# A helical minibinder against a DUF2004 protein

The target is a DUF2004 domain-containing protein from Prevotellaceae, or possibly one domain of it. The site spans several β-strands, their neighbouring loops and a helical edge.

Target sequence: MQTFEHKYFGKVSFDANDDAEEVWEGQVDGINVTLWYDQGADVKEEDLDRFALFLENCKDHIKEATQALIENLKEDRSYMDFHLEECKDANLPDEIAEFVSKMTVTDINLWIDSDEHSITMDFMILPEESDEILCVAFDDKGDINGVSWES

The starting binder, of 93 residues: EDALREKLARFFERYRERLEEYAEEIEELIEKGALSPSLAEEYERAARILFGMTPDQVFDYIMSFDDPEEAFRELKERFRALFRRLRQKLSRQ

Structure prediction before any mutation:
Amino acid sequence: MQTFEHKYFGKVSFDANDDAEEVWEGQVDGINVTLWYDQGADVKEEDLDRFALFLENCKDHIKEATQALIENLKEDRSYMDFHLEECKDANLPDEIAEFVSKMTVTDINLWIDSDEHSITMDFMILPEESDEILCVAFDDKGDINGVSWES
Amino acid sequence: EDALREKLARFFERYRERLEEYAEEIEELIEKGALSPSLAEEYERAARILFGMTPDQVFDYIMSFDDPEEAFRELKERFRALFRRLRQKLSRQ
Repeated sequence: MQTFEHKYFGKVSFDANDDAEEVWEGQVDGINVTLWYDQGADVKEEDLDRFALFLENCKDHIKEATQALIENLKEDRSYMDFHLEECKDANLPDEIAEFVSKMTVTDINLWIDSDEHSITMDFMILPEESDEILCVAFDDKGDINGVSWES
Repeated sequence: EDALREKLARFFERYRERLEEYAEEIEELIEKGALSPSLAEEYERAARILFGMTPDQVFDYIMSFDDPEEAFRELKERFRALFRRLRQKLSRQ
């Protein structure tokens, strides 16, 4: 078992013999944040520092993610077209940048022992009416590494 | 309820398609012992549902709970968490 006393996360413990995968929950600017542990991963304080720095600069990262969503929708409009068709009463914008401007970040997930999808942000267009998510992934260097449509 | 049945059927088909896409690679990782025991168990549980049941069978199970909408919400969160964990382990194009 590894235990850390971290300025941002407080006291957190990572037990390879425990089935619990969610080891910390919090919020930043009203956005739910969850720290995930995969059993057997070796946790370093540098990982926690990197996550904390990301969360402290969350608004800048949301701007980066928003641009990635726009570029993704230029190549694959399926998430947008689905909601334009299924949610006609909502009068959603039929222009990509405007559509993305209506999306909100509902969750941020922090993944121990992941290089390519170290941090993921969940964006939703109509969280009260649709469970459909566009997920933006950041790698362990802080660069965006993909956008995916998740349910 | 008909609305819940339609939402569940859509959810089921979408996740079944995603799991089919990953299944061969995941099975190889399990055979090699490259997945944690808990992740392998969650995959196997999901596969029993998505590959071994029909949407109607899953619907009947969900409707057996006191609060079917909450039960469905919990099922969705479980699958969402599983797929995020699996994507962390898969090589991607």

Every structure here is computed, and every verdict on binding comes from a prediction, not a measurement. Each design adds mutations to the running best, initially the starting binder, which has no reliable placement on the target.

## Helix 4 and its neighbours

The first design combines Y15F in helix 1 with R85K in helix 4, where no contacts can yet be assigned. The variant is predicted to bind about as tightly as the start. Removing a hydroxyl and exchanging one cation for another leave the placement uncertain, and neither mutation is kept.

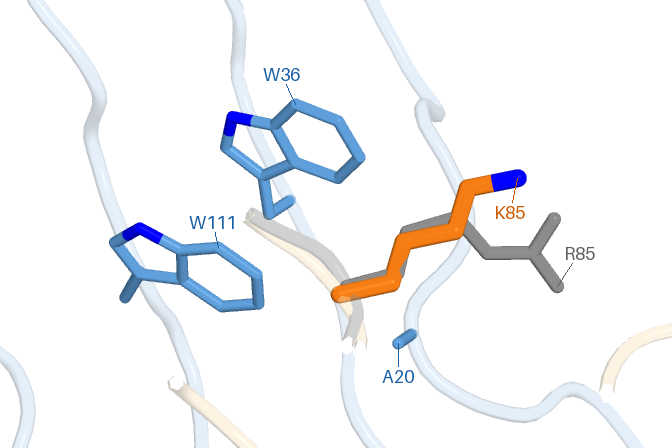
R85K near the target's Ala20, Trp36 and Trp111, with the old binder laid onto the new pose, the old side chain gray, the new one orange and target residues blue. The close-ups each come from a single predicted structure, whose polar contacts are dashed; the text follows the consensus of the predictions, so the two can differ.

S38N in helix 2 and R80A in helix 4 also replace residues without known partners. On a quick pass, the pair seems to hurt predicted binding and is dropped. The binder remains unplaced, so contacts cannot explain the decline.

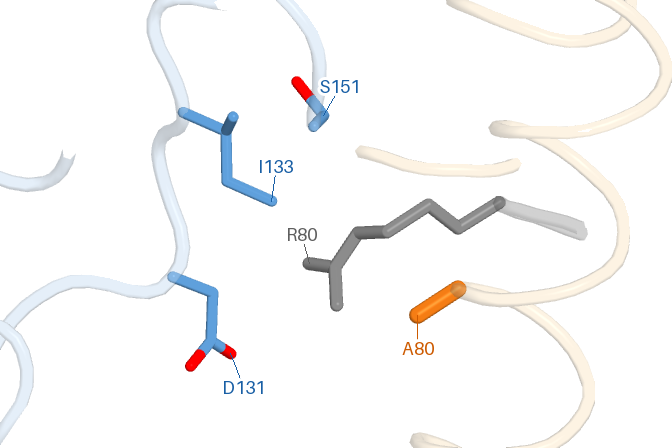
R80A near the target's Asp131, Ile133 and Ser151.

E6R reverses a charge in helix 1, and Q88N shortens an amide in helix 4, again with no defined contacts beforehand. If we introduce both, the model shows much tighter binding, and this becomes the running best. A credible pose emerges, with Asn88 hydrogen-bonded to and resting against the target's Ser114. Arg6 has no steady partner here, though added positive charge may suit an acidic target. Neither mutation can claim the gain alone.

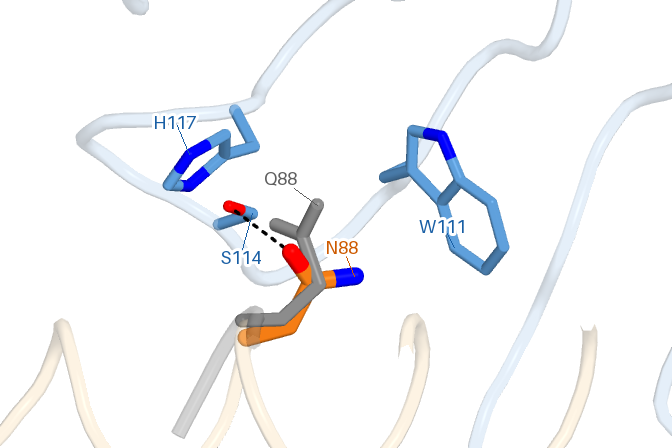
Q88N near the target's Trp111, Ser114 and His117.

## The rim of the site

K7R and R14Y both lie in helix 1. Lys7 has no lasting contact, while Arg14 leans on the target's Trp149 and hydrogen-bonds to its backbone and to Ser151. In this variant, the predicted bond with the target is stronger, and both mutations stay. Arg7 forms a salt bridge with the target's Asp131, and Tyr14 lies against Glu150 and Ser151. Arginine's longer reach and the ring's broad surface may outweigh the hydrogen bonds given up.

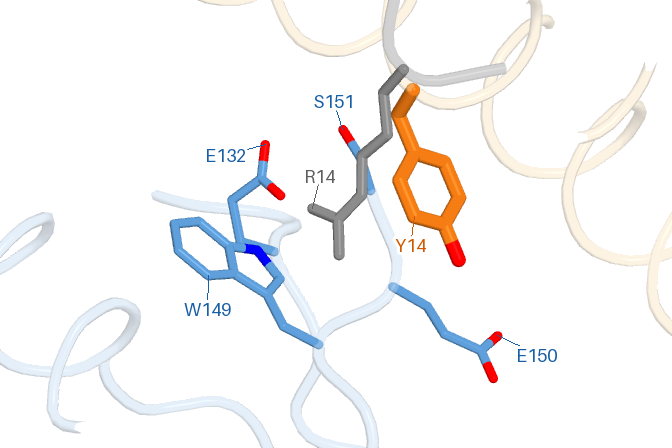
R14Y near the target's Trp149, Glu150 and Ser151.

The next design carries E1M at the N-terminus, S38K in helix 2, and R73K and R92K in helix 4. Glu1 is free, Ser38 touches the target's Asp19, Arg73 grazes Asp131, and Arg92 hydrogen-bonds to the backbone of Asp113. In this model, the set appears to leave the binder better at binding, and all are carried forward. Lys38 gains a hydrogen bond to the target's Asp19 backbone and a salt bridge with Glu21, while Lys92 pairs with Asp113 and Asp115. Met1 and Lys73 make no steady contact, so charge pairing with the acidic loops is the likeliest explanation.

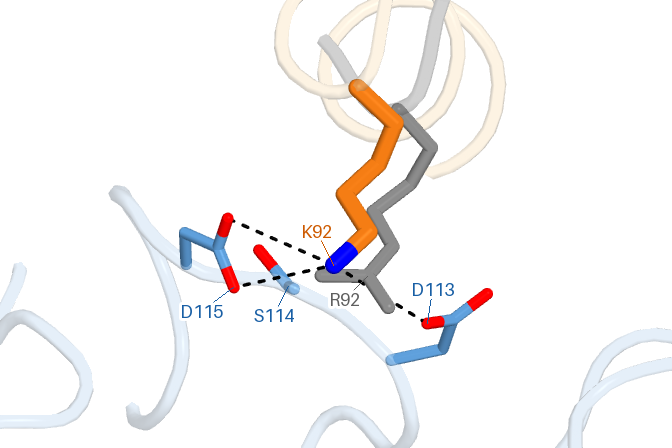
R92K near the target's Asp113, Ser114 and Asp115.

F72L and N88S alter helix 4, where Phe72 brushes the target's Asp131 and Asn88 bonds to Ser114. For this pair, the model expects binding to fall, and the running best stands. Leu72 makes no steady contact, Ser88 bonds to the target's Asp113 instead, and the binder's Lys38 loses its salt bridge. Serine may be too short to hold the loop as asparagine does.

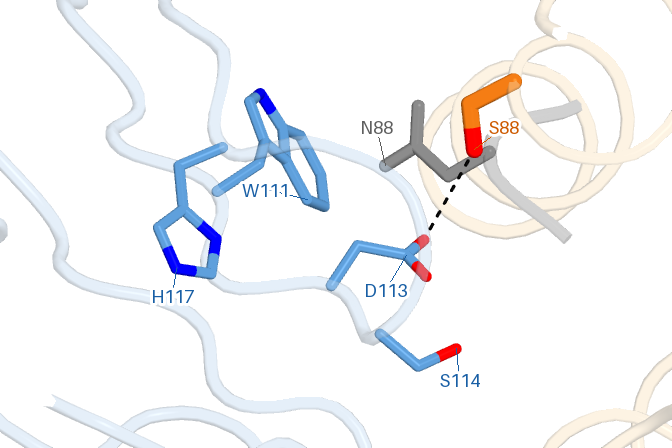
N88S near the target's Asp113, Ser114 and His117.

## The sheet and its flanking loops

R85Q and R87M neutralise arginines in helix 4. Arg85 lies on the target's Trp111 and pairs with Glu21 and Asp38; Arg87 touches His117 and pairs with Glu150. The variant is predicted to bind far less tightly than the running best and is discarded. No dependable pose remains, probably because glutamine and methionine offer length without the charge that complements these carboxylates.

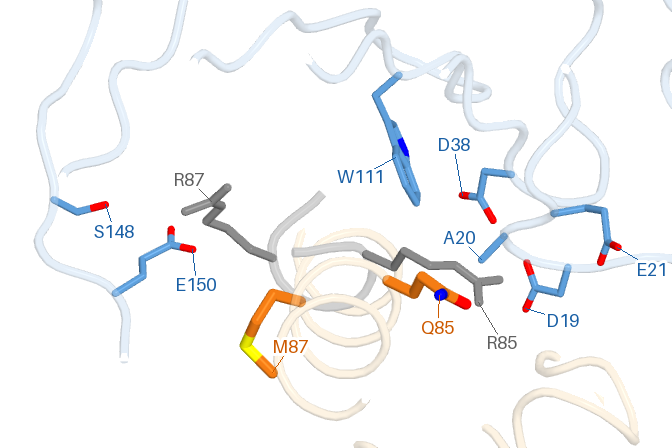
R85Q and R87M near the target's Glu21, Asp38, Trp111 and Glu150.

R6K in helix 1 accompanies R84L in helix 4. By now Arg6 pairs with the target's Glu86, while Arg84 rests on Trp111 and bridges Asp122 and Glu150. At a glance, these mutations seem to hurt predicted binding badly, and both are dropped. The placement becomes uncertain. Lysine preserves a charge whereas leucine cannot form salt bridges, which makes position 84 the stronger suspect.

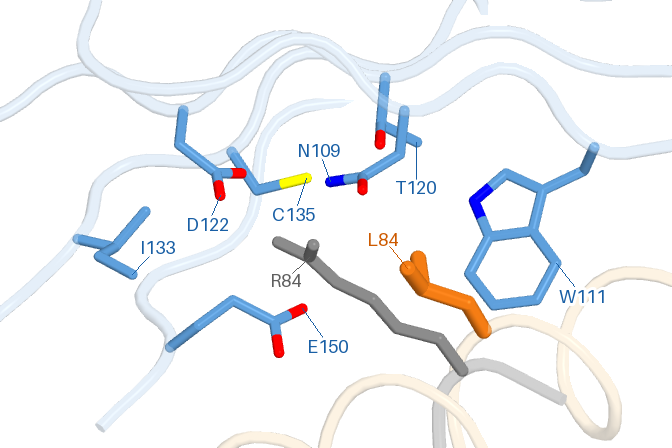
R84L near the target's Trp111, Asp122, Ile133 and Glu150.

D2I changes a helix 1 residue with no steady partner, and K76A removes a helix 4 salt bridge to the target's Asp131. With both introduced, the model shows much looser binding, so neither is kept. Ile2 settles against the target's Phe82, Glu86 and Cys87, but Ala76 reaches nothing, and the binder's Arg80 loses its hydrogen bond to the Asp131 backbone. The new nonpolar contact apparently cannot make up for a weakened hold on that loop.

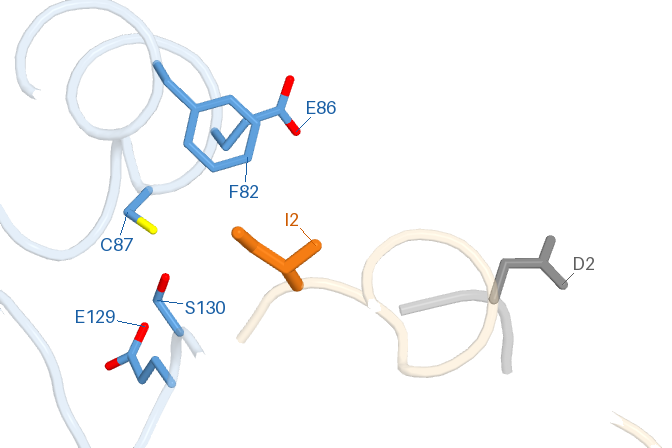
D2I near the target's Phe82, Glu86 and Cys87, with the old binder laid onto the new pose.

K38E and R87F replace the lysine engaging the target's Asp19 and Glu21 and the arginine paired with Glu150. In this variant, the computed bond with the target is far weaker, and the design is set aside. It has no reliable pose. Glu38 would face like charges, and phenylalanine cannot pair with a carboxylate, so either could be responsible.

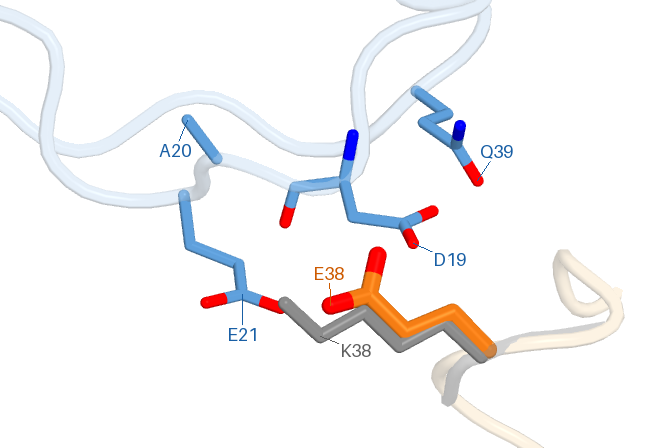
K38E near the target's Asp19, Glu21 and Gln39, with the variant laid onto the earlier design's pose.

R7I and R84Q remove the arginine paired with the target's Asp131 and the one spanning Asp122 and Glu150. In this model, they leave the binder much worse at binding, and neither survives. The pose is again unresolved. Polar glutamine, like leucine, is neutral, suggesting that position 84 needs charge, although the loss of Arg7 clouds that reading.

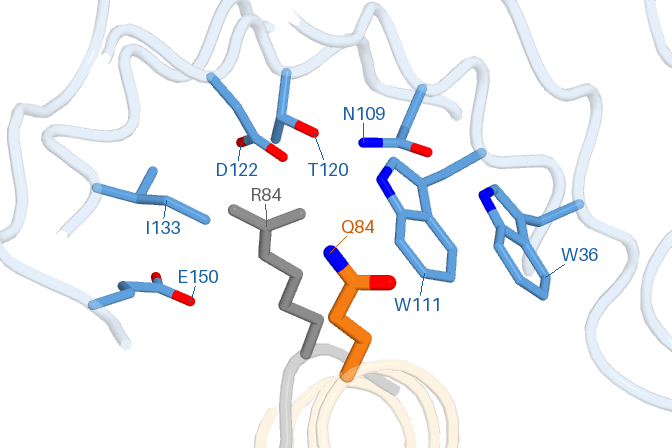
R84Q near the target's Trp111, Asp122 and Glu150.

## Peripheral positions and the edge of the sheet

E20R in helix 1 is combined with F72L. Glu20 has no steady contact, and Phe72 only skims the target's Asp131. The model expects binding to rise, and this becomes the running best. Neither new residue holds a target contact, so the contacts do not explain the gain, though a more positive binder may help at long range. Leucine's presence here also points toward N88S as the cause of the earlier decline with F72L.

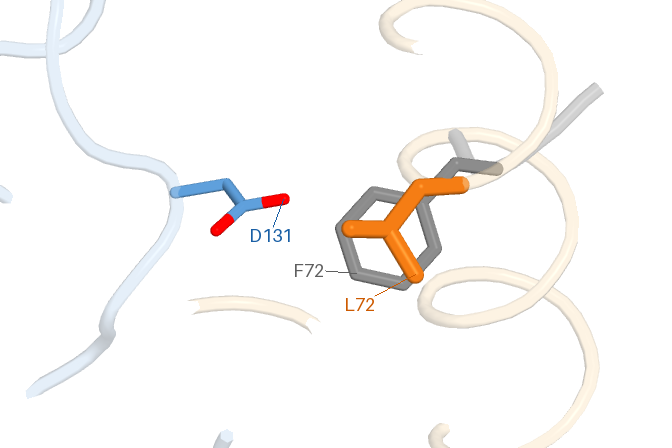
F72L near the target's Asp131.

E77S and R87A lie in helix 4, where Glu77 has no regular partner and Arg87 meets the target's His117 and Glu150. The variant is predicted to bind less tightly and is not kept. Neither small side chain engages the target. The lost salt bridge is the probable cost, consistent with the designs carrying methionine or phenylalanine at 87.

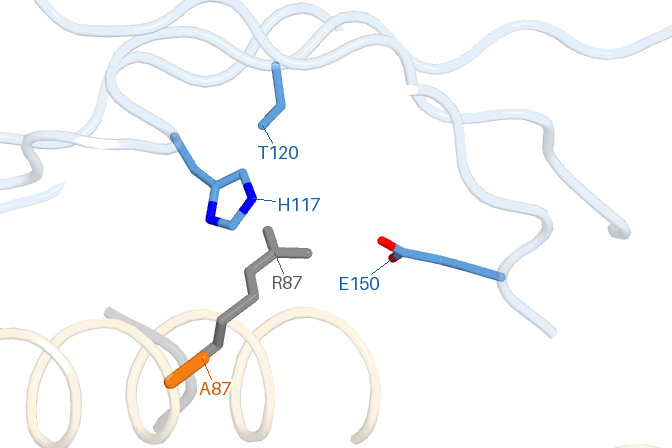
R87A near the target's His117, Thr120 and Glu150.

R6Y replaces the partner of the target's Glu86, and K89E reverses a helix 4 charge that just reaches Asp38 and Gln39. A quick look suggests severe harm to predicted binding, and both are dropped. The binder shifts, bringing Tyr6 against the target's Asn17 and leaving Glu89 without a partner. A broken ion pair and repulsion from the target's Asp38 may both contribute.

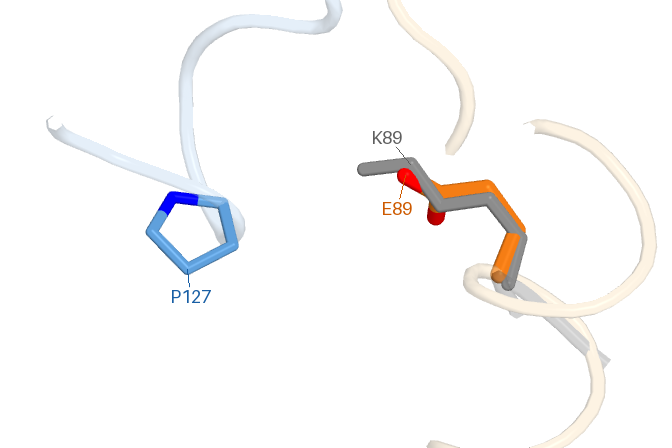
K89E and the target's Pro127, with the old binder laid onto the new pose.

E42G removes a helix 2 carboxylate close to the target's like-charged Glu21, while K89Q neutralises the lysine skirting Asp38 and Gln39. If we introduce both, predicted binding holds about steady, and the running best is unchanged. Gly42 makes no contact, Gln89 grazes the target's Asp38, and the binder's Lys92 loses its pairing with Asp115. Any relief of repulsion may be offset by that loss or by glycine's poor fit in helices.

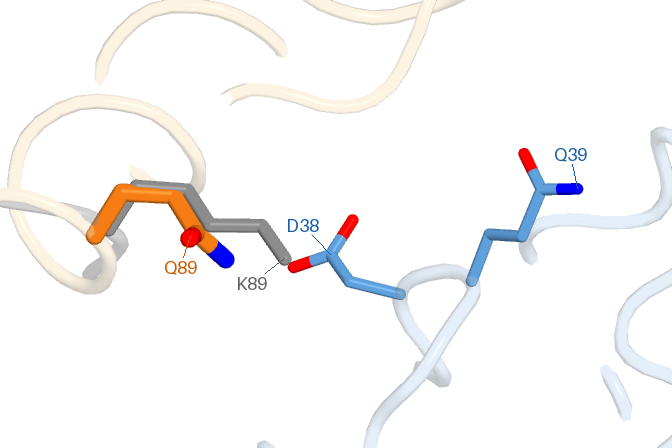
K89Q near the target's Asp38 and Gln39.

A81I enlarges a helix 4 residue resting on the target's Trp36, again alongside K89Q at the fringe of Asp38 and Gln39. The modelled bond is about as strong as in the running best, which stays. Ile81 touches both Trp36 and Trp111 of the target, but the binder's Arg85 loses packing against Glu21 and Trp36, and Lys92 again releases Asp115. The extra bulk seems to trade one contact for another.

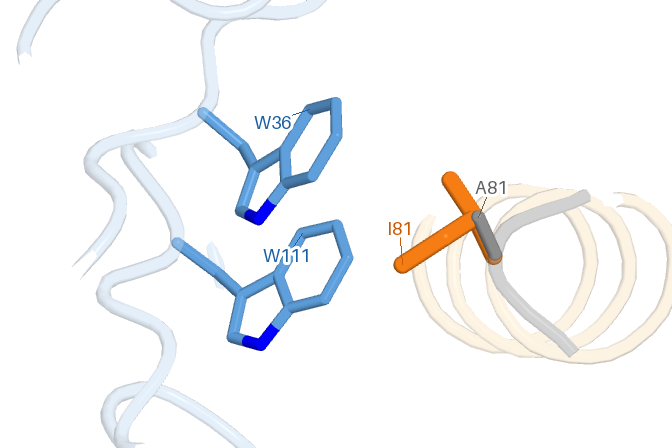
A81I near the target's Trp36 and Trp111.

## The whole interface

The best design overall carries E1M, E6R, K7R, R14Y, E20R, S38K, F72L, R73K, Q88N and R92K. It has a well-defined modelled interface and is predicted to bind far better than the start.

Its sequence: MDALRRRLARFFEYYRERLREYAEEIEELIEKGALSPKLAEEYERAARILFGMTPDQVFDYIMSFDDPEEALKELKERFRALFRRLRNKLSKQ

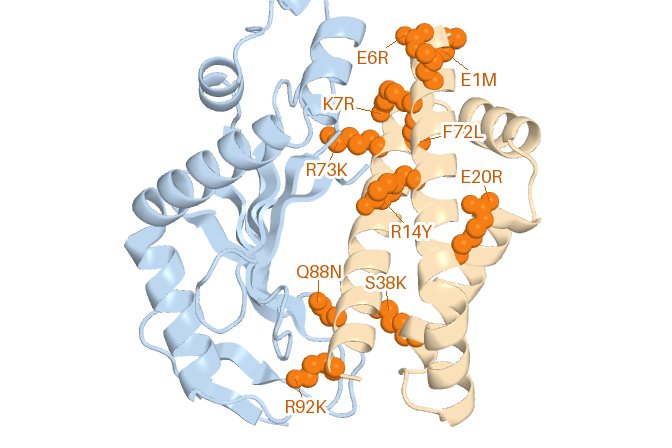
The final complex, with the target pale blue, the binder pale orange and side chains that differ from the start as orange spheres.

The predictions favor a helix 4 rich in long, positive side chains laid across this acidic, partly aromatic surface. Arg84 and Arg85 cover the target's Trp111 while pairing with Asp122 and Glu150, and with Glu21 and Asp38, respectively. Arg87 also engages Glu150, and Lys76 holds Asp131 and Glu132.

Around the rim, they favor cations at binder positions 6, 7, 38 and 92, facing the target's Glu86, Asp131, Glu21 and Asp113–Asp115 loop. Asparagine suits position 88 beside the target's Ser114, tyrosine suits 14 beside Glu150 and Ser151, and alanine suffices at 81 over Trp36.

Because mutations come in groups, these individual roles remain inferences. The predictions argue against neutralising positions 76, 84, 85 or 87, placing acids at 38 or 89, and giving up salt bridges for nonpolar contact.